Client: The target is a FIMAH domain-containing protein from Bacillaceae: MKVLVEDFEEAGEFTSDNAAHSLNMHLTAVERFENQEAAEKVINHMNSFKLLLDQQKDNELISENAYETLQSASDILIDQWE

The starting antibody Fv is: VH: DVQLQESGPSLVKPSQTLSLTCSVTGDDITDFKSSWIRKFPGNRLEYMGYVNFDGSLGYNPSLKSRISITRDTSKNQYYLDLNSVTTEDTATYYCANDLPQYWGQGTLVTVSA VL: DIVLTQSPATLSVTPGNSVSLSCRASQSVSNYFHWYQQKSHESPRLLIKYASRRNSGIPSRFSGSGSGTDFTLSINSVETEDFGMYFCQQGASTISTFGGGTKLEIK

This is the structural model for those sequences.
């Protein structure tokens, strides 16, 4: 998922560098929890990531395309850890 | 399982600063959101603020000029400072993690002359 | 602020009967919504997270439903240890808010 965020950033799908950076900080924590096989932490942090996406969309910081793609990928990841 | 324990004074005089410590065991405070929540007489809960896993802060606007939340990751502790207290700040203070997921035992702080 | 209105304020129930507790948000909170139990002289306990997901260790007689603005906590076949306060919480805002609570008491 971090590669997706970086690709969208390079494509200009975010209106600020802080928006992409905030998403990547969450995903860095999730990667650590994935490596620890900490399912509850993965799910909790991915739900926080989804909330941050909703907030960025509401504040016009992220394109509809990047928003929908990242939300779908988040749901798939949560389902894998449930 | 995460365990959280509040510590600090039970009695504070008006105009002073209320300072509390939350000691956390069983998990790392850099892995979750660390919150302070208080319960007033009459069962009203108020979310006071947080320090997130990454060190970012959020404060309740009603407290923003008076509240400070800090942490010491080497001690796995985080702290509440509430300045200029009045009798209206009398409450049970809880530290809590994430949603919250786990809550401390709570500590009653009375503000009285 | 997002205001959460819990109803009823007090529910009297005979053990063995089922109850539903209501919480309404002043604006949509999606599923960023949680339920807590607090018994006398204890700290709150997370029951239901994200509207419908039961927290680990919570008995199956507890269930949550709803999304957006209207949420319900259901307790099937109330047991004596279930009496106490129940609070709802929204996690959609940067700073969370709580409902005023519902007291579940023995009839």
């Amino acid at each position: 998922m971090k590669v997706l965020v970086e690709d969208f950033e390079e494509a200009g799908e975010f209106t600020s560098d802080n928006a992409a950076h905030s998403l990547n900080m969450h995903l860095t924590a999730v990667e650590r929890f994935e490596n620890q096989e900490a399912a509850e932490k993965v799910i909790n942090h991915m739900n926080s990531f989804k909330l941050l996406l909703d907030q960025q969309k509401d504040n016009e910081l992220i394109s509809e395309n990047a928003y929908e793609t990242l939300q779908s990928a988040s749901d798939i990841l949560i389902d894998q850890w449930e | 399982d995460v365990q959280l324990q509040e510590s600090g004074p039970s009695l504070v005089k008006p105009s002073q600063t209320l300072s509390l410590t939350c000691s956390v065991t069983g998990d790392d405070i850099t892995d979750f959101k660390s919150s302070w929540i208080r319960k007033f007489p009459g069962n009203r809960l108020e979310y006071m603020g947080y320090v997130n896993f990454d060190g970012s802060l959020g404060y309740n606007p009603s407290l923003k000029s008076r509240i400070s939340i800090t942490r010491d990751t080497s001690k796995n502790q985080y702290y509440l400072d509430l300045n200029s207290v009045t009798t209206e700040d009398t409450a049970t203070y809880y530290c809590a993690n994430d949603l919250p997921q786990y809550w401390g035992q709570g500590t009653l702080v009375t503000v009285s002359a | 602020d997002i205001v959460l209105t819990q109803s009823p304020a007090t529910l009297s129930v005979t053990p063995g009967n089922s109850v539903s507790l209501s919480c309404r948000a002043s604006q949509s909170v999606s599923n960023y919504f949680h339920w807590y139990q607090q018994k006398s002289h204890e700290s709150p306990r997370l029951l239901i997270k994200y509207a419908s997901r039961r927290n680990s260790g919570i008995p199956s007689r507890f269930s949550g439903s709803g999304s957006g603005t209207d949420f319900t906590l259901s307790i099937n076949s109330v047991e004596t240890e279930d009496f106490g306060m129940y609070f709802c919480q929204q996690g959609a805002s940067t700073i969370s808010t709580f409902g005023g609570g519902t007291k579940l008491e023995i009839k």

Consultant: Every structure and binding outcome discussed here comes from a model, not from a measurement.

Client: Numbering each antibody chain sequentially, what would you anticipate from a trial of Y50H in the light chain (LC)?

Consultant: A large decline in predicted binding. LC Y50, in CDR-L2, rests against target N47, and with histidine the model finds no reliable placement for the antibody. The smaller, more polar ring may cover that asparagine poorly.

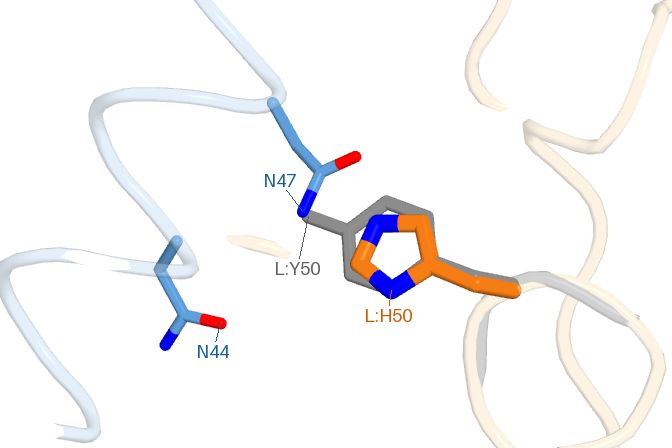
LC Y50H overlaid on the earlier pose near target N44 and N47, with the old side chain gray, the new one orange and target residues blue. Throughout, dashed lines are the polar contacts of just the one model drawn; only those that persist from model to model count as bonds in the text.

Client: Explain what LC S30K does to binding.

Consultant: It is predicted to enhance binding. The CDR-L1 serine has no lasting contact, whereas lysine lies against target D54 and forms salt bridges with D54 and D58. A long, positive side chain seems to suit this acidic stretch of helix. This variant becomes the parent sequence, on which further mutations are made.

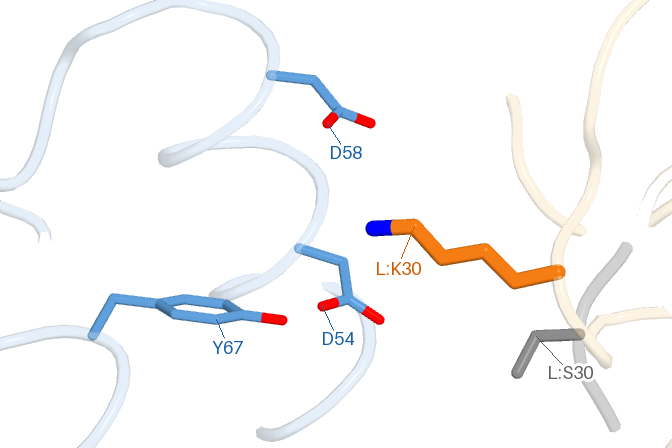
LC S30K with target D54, D58 and Y67.

Client: Is binding gained or reduced with LC Y32F?

Consultant: Greatly reduced, the model predicts. LC Y32, in CDR-L1, sits against target L51 and D54 and hydrogen-bonds to D54 and the backbone of K50 and L51. Phenylalanine lacks the hydroxyl for those bonds, which probably explains why the variant has no convincing pose.

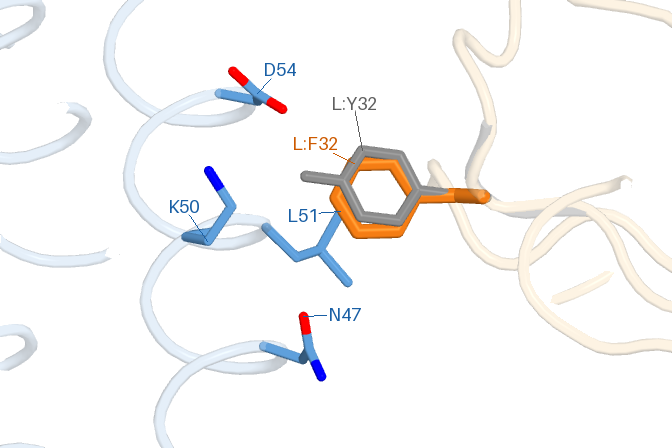
LC Y32F overlaid on the earlier pose, with target N47, K50, L51 and D54.

Client: True or false: the heavy chain (HC) D27E variant and the parent sequence bind about equally?

Consultant: False; the variant is predicted to bind worse. HC D27, in CDR-H1, forms a salt bridge with target K41, which glutamate only grazes. HC D31 also loses its bridge to that lysine, although HC F32 settles against target F33, K41 and H45. The charge is unchanged, so the extra length may disturb the pairing in this setting.

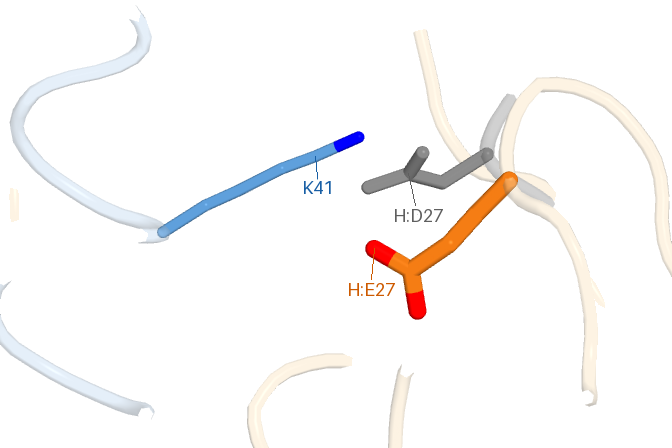
HC D27E with target K41.

Client: Should LC K30R go into the affinity-maturation round?

Consultant: Yes; it boosts predicted binding greatly and joins the parent sequence. Like lysine, arginine lies against target D54 and bridges to D54 and D58, so the contacts alone don't explain the gain.

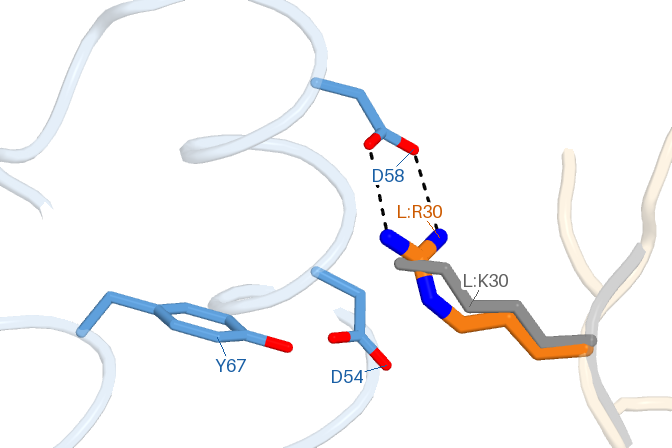
LC K30R with target D54, D58 and Y67.

Client: Would HC D27A, HC F53D and LC Y50L together be a step backward?

Consultant: Yes, predicted binding worsens sharply, and no trustworthy pose emerges. Alanine cannot bridge to target K41, aspartate puts a charge where the CDR-H2 phenylalanine covers target H26, A29 and H45, and leucine removes the ring beside target N47. Any of these could hurt, and the trial doesn't separate them.

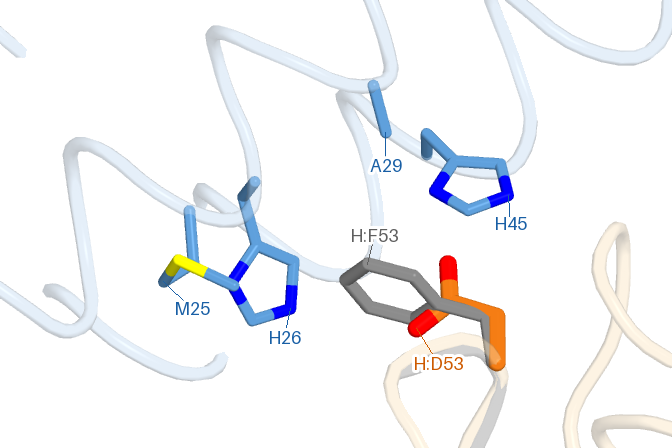
HC F53D overlaid on the earlier pose, with target M25, H26, A29 and H45.

Client: What would you anticipate from HC F53L with LC A92M and LC T94S?

Consultant: A steep decline in modelled binding. Leucine only brushes target M25, H26, A29 and H45. In CDR-L3, methionine keeps the backbone hydrogen bond to target Q55, while serine loses threonine's faint touch there. HC D31 also lets go of target K41, as HC F32 gains contact with F33, K41 and H45. Losing the ring at HC 53 is a plausible cause, but it isn't isolated.

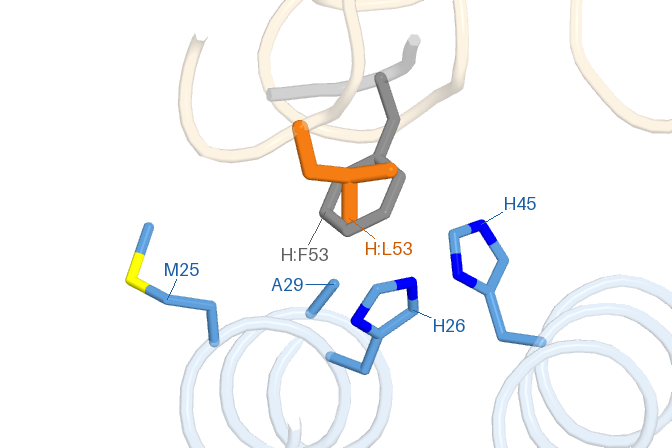
HC F53L with target M25, H26, A29 and H45.

Client: Explain what HC T30R, HC D31W and LC T94S do together.

Consultant: They impair predicted binding. Tryptophan lies against target A29, R32 and F33 and keeps the backbone hydrogen bond to H45, but gives up aspartate's salt bridges to R32 and K41. The new arginine and serine find no stable partner, and HC F53 loses its packing against target A29 and H45. HC D98 and Q101 gain hydrogen bonds to target N44, and LC K49 bridges to target E40, apparently without making up the loss.

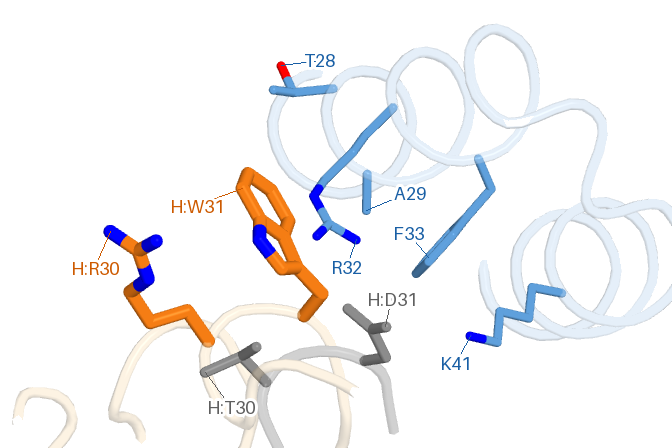
HC D31W and T30R with target T28, A29, R32, F33 and K41.

Client: Is binding gained or reduced with LC G91N?

Consultant: Reduced, in the prediction. Either residue at this CDR-L3 position only skims target L51, so the contacts offer no explanation. The loop may need glycine's small size or flexibility.

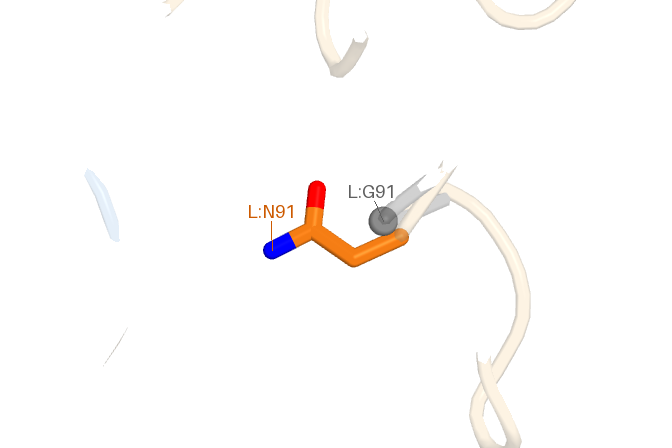
LC G91N, with no target residue near enough to draw.

Client: True or false: LC A92Y and the parent sequence bind about equally?

Consultant: False; the variant is predicted to bind better and becomes the parent sequence. Tyrosine keeps the backbone hydrogen bond to target Q55, adds packing against it and hydrogen-bonds to target D58. The ring probably covers surface that alanine cannot reach.

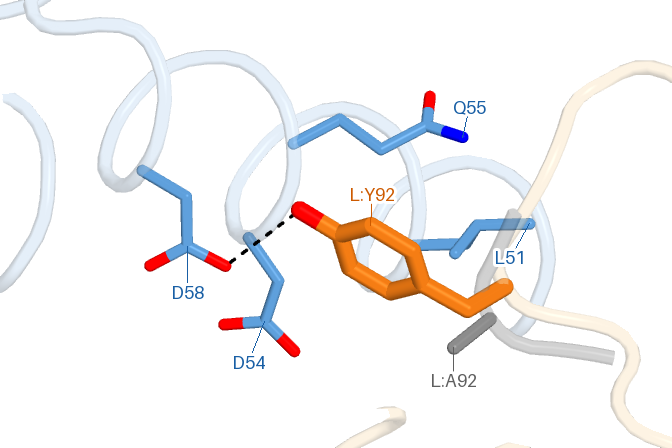
LC A92Y with target L51, D54, Q55 and D58.

Client: Should HC F32E go into the maturation round?

Consultant: It's optional; predicted binding seems unaffected. Neither residue at this CDR-H1 position holds a contact here, which may be why so different a side chain is tolerated. The parent sequence keeps phenylalanine.

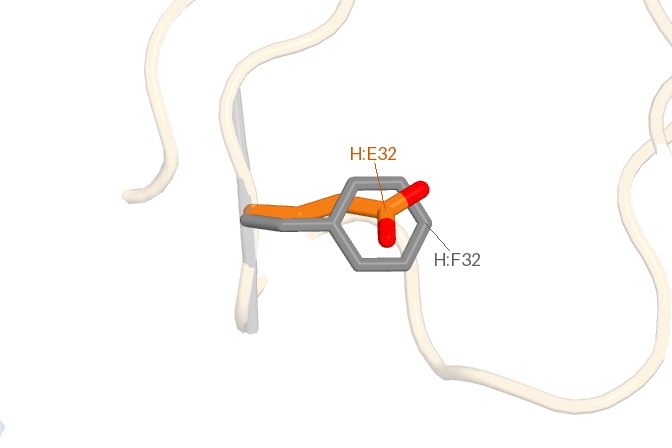
HC F32E, with no target residue near enough to draw.

Client: Would LC Y32F be a step backward on the present parent sequence?

Consultant: Yes, predicted binding again worsens greatly. This time the ring still rests against target L51 and D54, but the hydrogen bonds are gone. That points to the hydroxyl as the important feature.

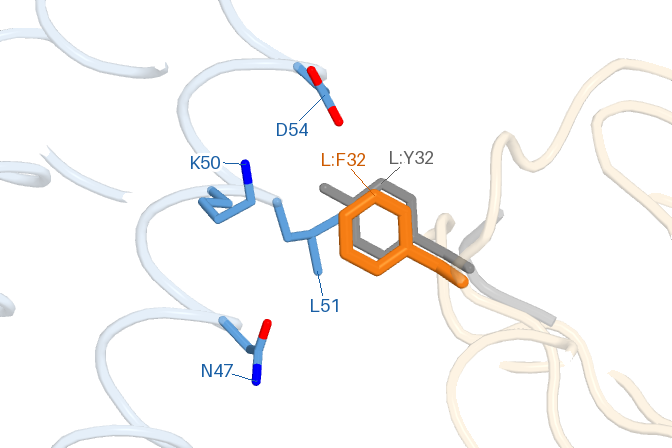
LC Y32F with target N47, K50, L51 and D54.

Client: What would you anticipate from the reversal LC R30K?

Consultant: Essentially no predicted change. Lysine keeps the packing against target D54 and the bridge to D58, though not the bridge to D54. Arginine's earlier advantage therefore seems to depend on context, perhaps mattering less with LC Y92 engaging the same helix. Arginine stays.

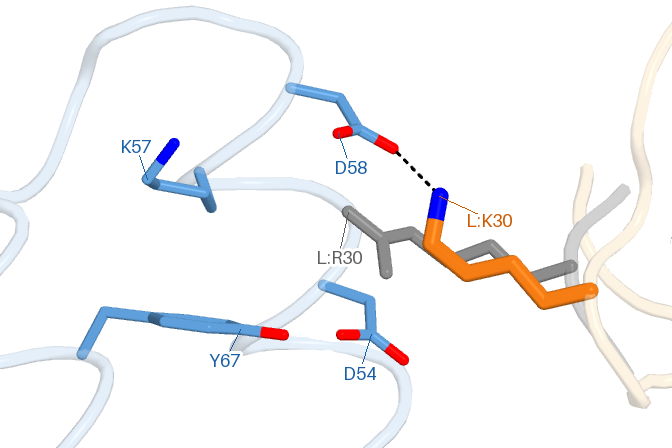
LC R30K with target D54, K57, D58 and Y67.

Client: Explain what HC D98R does to binding.

Consultant: It leaves predicted binding about the same, so the parent sequence stands. The CDR-H3 aspartate hardly reaches target N44, whereas arginine forms a salt bridge with target E40. HC F32 gains packing against target K41, N44 and H45, but HC D27 loses its bridge to K41 and HC D31 its packing there. The gains and losses may cancel.

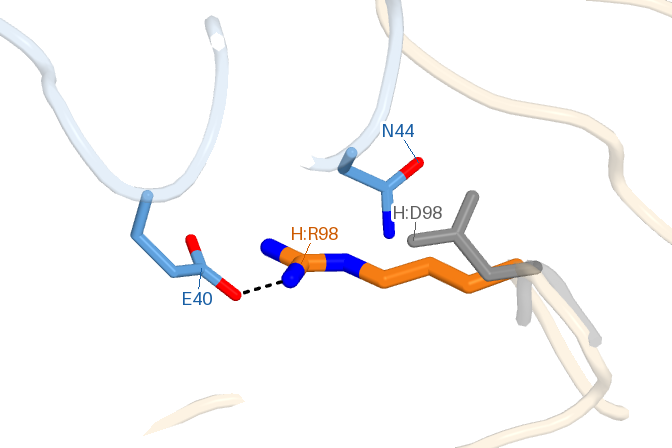
HC D98R with target E40 and N44.

Client: Is binding gained or reduced with LC Y92F?

Consultant: Neither; predicted binding holds level. Phenylalanine lies against target D54, Q55 and D58 and keeps the backbone bond to Q55, while LC R30 gains a hydrogen bond to target Y67. Unlike at LC 32, the ring alone seems sufficient. The parent sequence retains tyrosine.

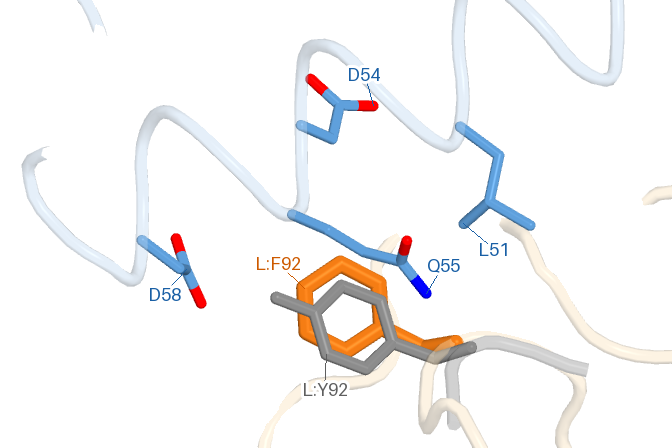
LC Y92F with target L51, D54, Q55 and D58.

Client: True or false: a variant combining HC D27E, F32E and D98R binds about as well as the parent sequence?

Consultant: False; it is predicted to bind better, and all three mutations are kept. HC E27 both bridges to target K41 and lies along it, HC E32 packs against and hydrogen-bonds to target N44, and HC R98 pairs with target E40. LC R53 also gains a bridge to target E82. Singly, D27E hurts an earlier parent sequence and the other two are neutral, so they appear to cooperate. Perhaps replacing the negative charge at HC 98 lets E32 approach target N44.

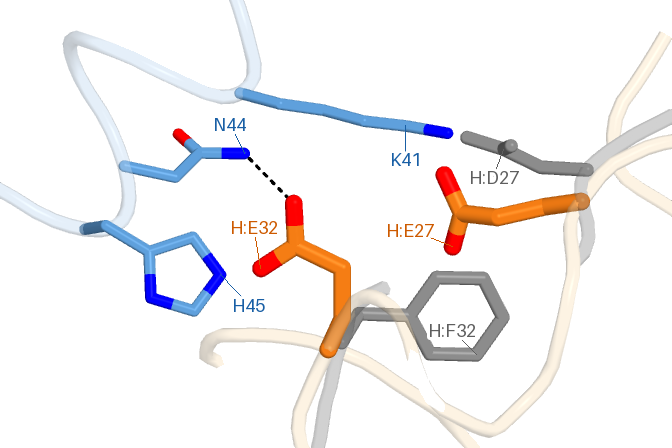
HC D27E and F32E with target K41, N44 and H45.

Client: Which design is best overall?

Consultant: This last one, predicted to bind far better than the start, with a confidently modelled interface. It carries HC D27E, F32E and D98R with LC S30R and A92Y: VH: DVQLQESGPSLVKPSQTLSLTCSVTGEDITDEKSSWIRKFPGNRLEYMGYVNFDGSLGYNPSLKSRISITRDTSKNQYYLDLNSVTTEDTATYYCANRLPQYWGQGTLVTVSA VL: DIVLTQSPATLSVTPGNSVSLSCRASQSVRNYFHWYQQKSHESPRLLIKYASRRNSGIPSRFSGSGSGTDFTLSINSVETEDFGMYFCQQGYSTISTFGGGTKLEIK

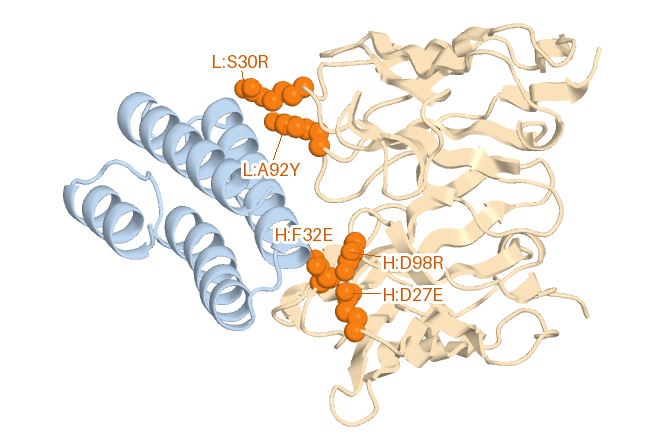
The whole final complex, with the target pale blue, the binder pale orange and side chains that differ from the start as orange spheres.

Client: What does this target want from a binder?

Consultant: The predictions favor matched charges supported by aromatic packing. On the LC, that means arginine or lysine at 30 for target D54 and D58, tyrosine at 32 for its hydrogen bonds, tyrosine at 50 against target N47, and an aromatic ring at 92 over target Q55. On the HC, they favor D31 for target R32 and K41, F53 over target H26, A29 and H45, and E27, E32 and R98 as a set facing target K41, N44 and E40.

They argue against removing the LC Y32 hydroxyl, putting histidine at LC 50 or asparagine at LC 91, and lengthening HC D27 on its own. Replacing HC D31 or F53 also looks risky, though that evidence comes only from combined mutations.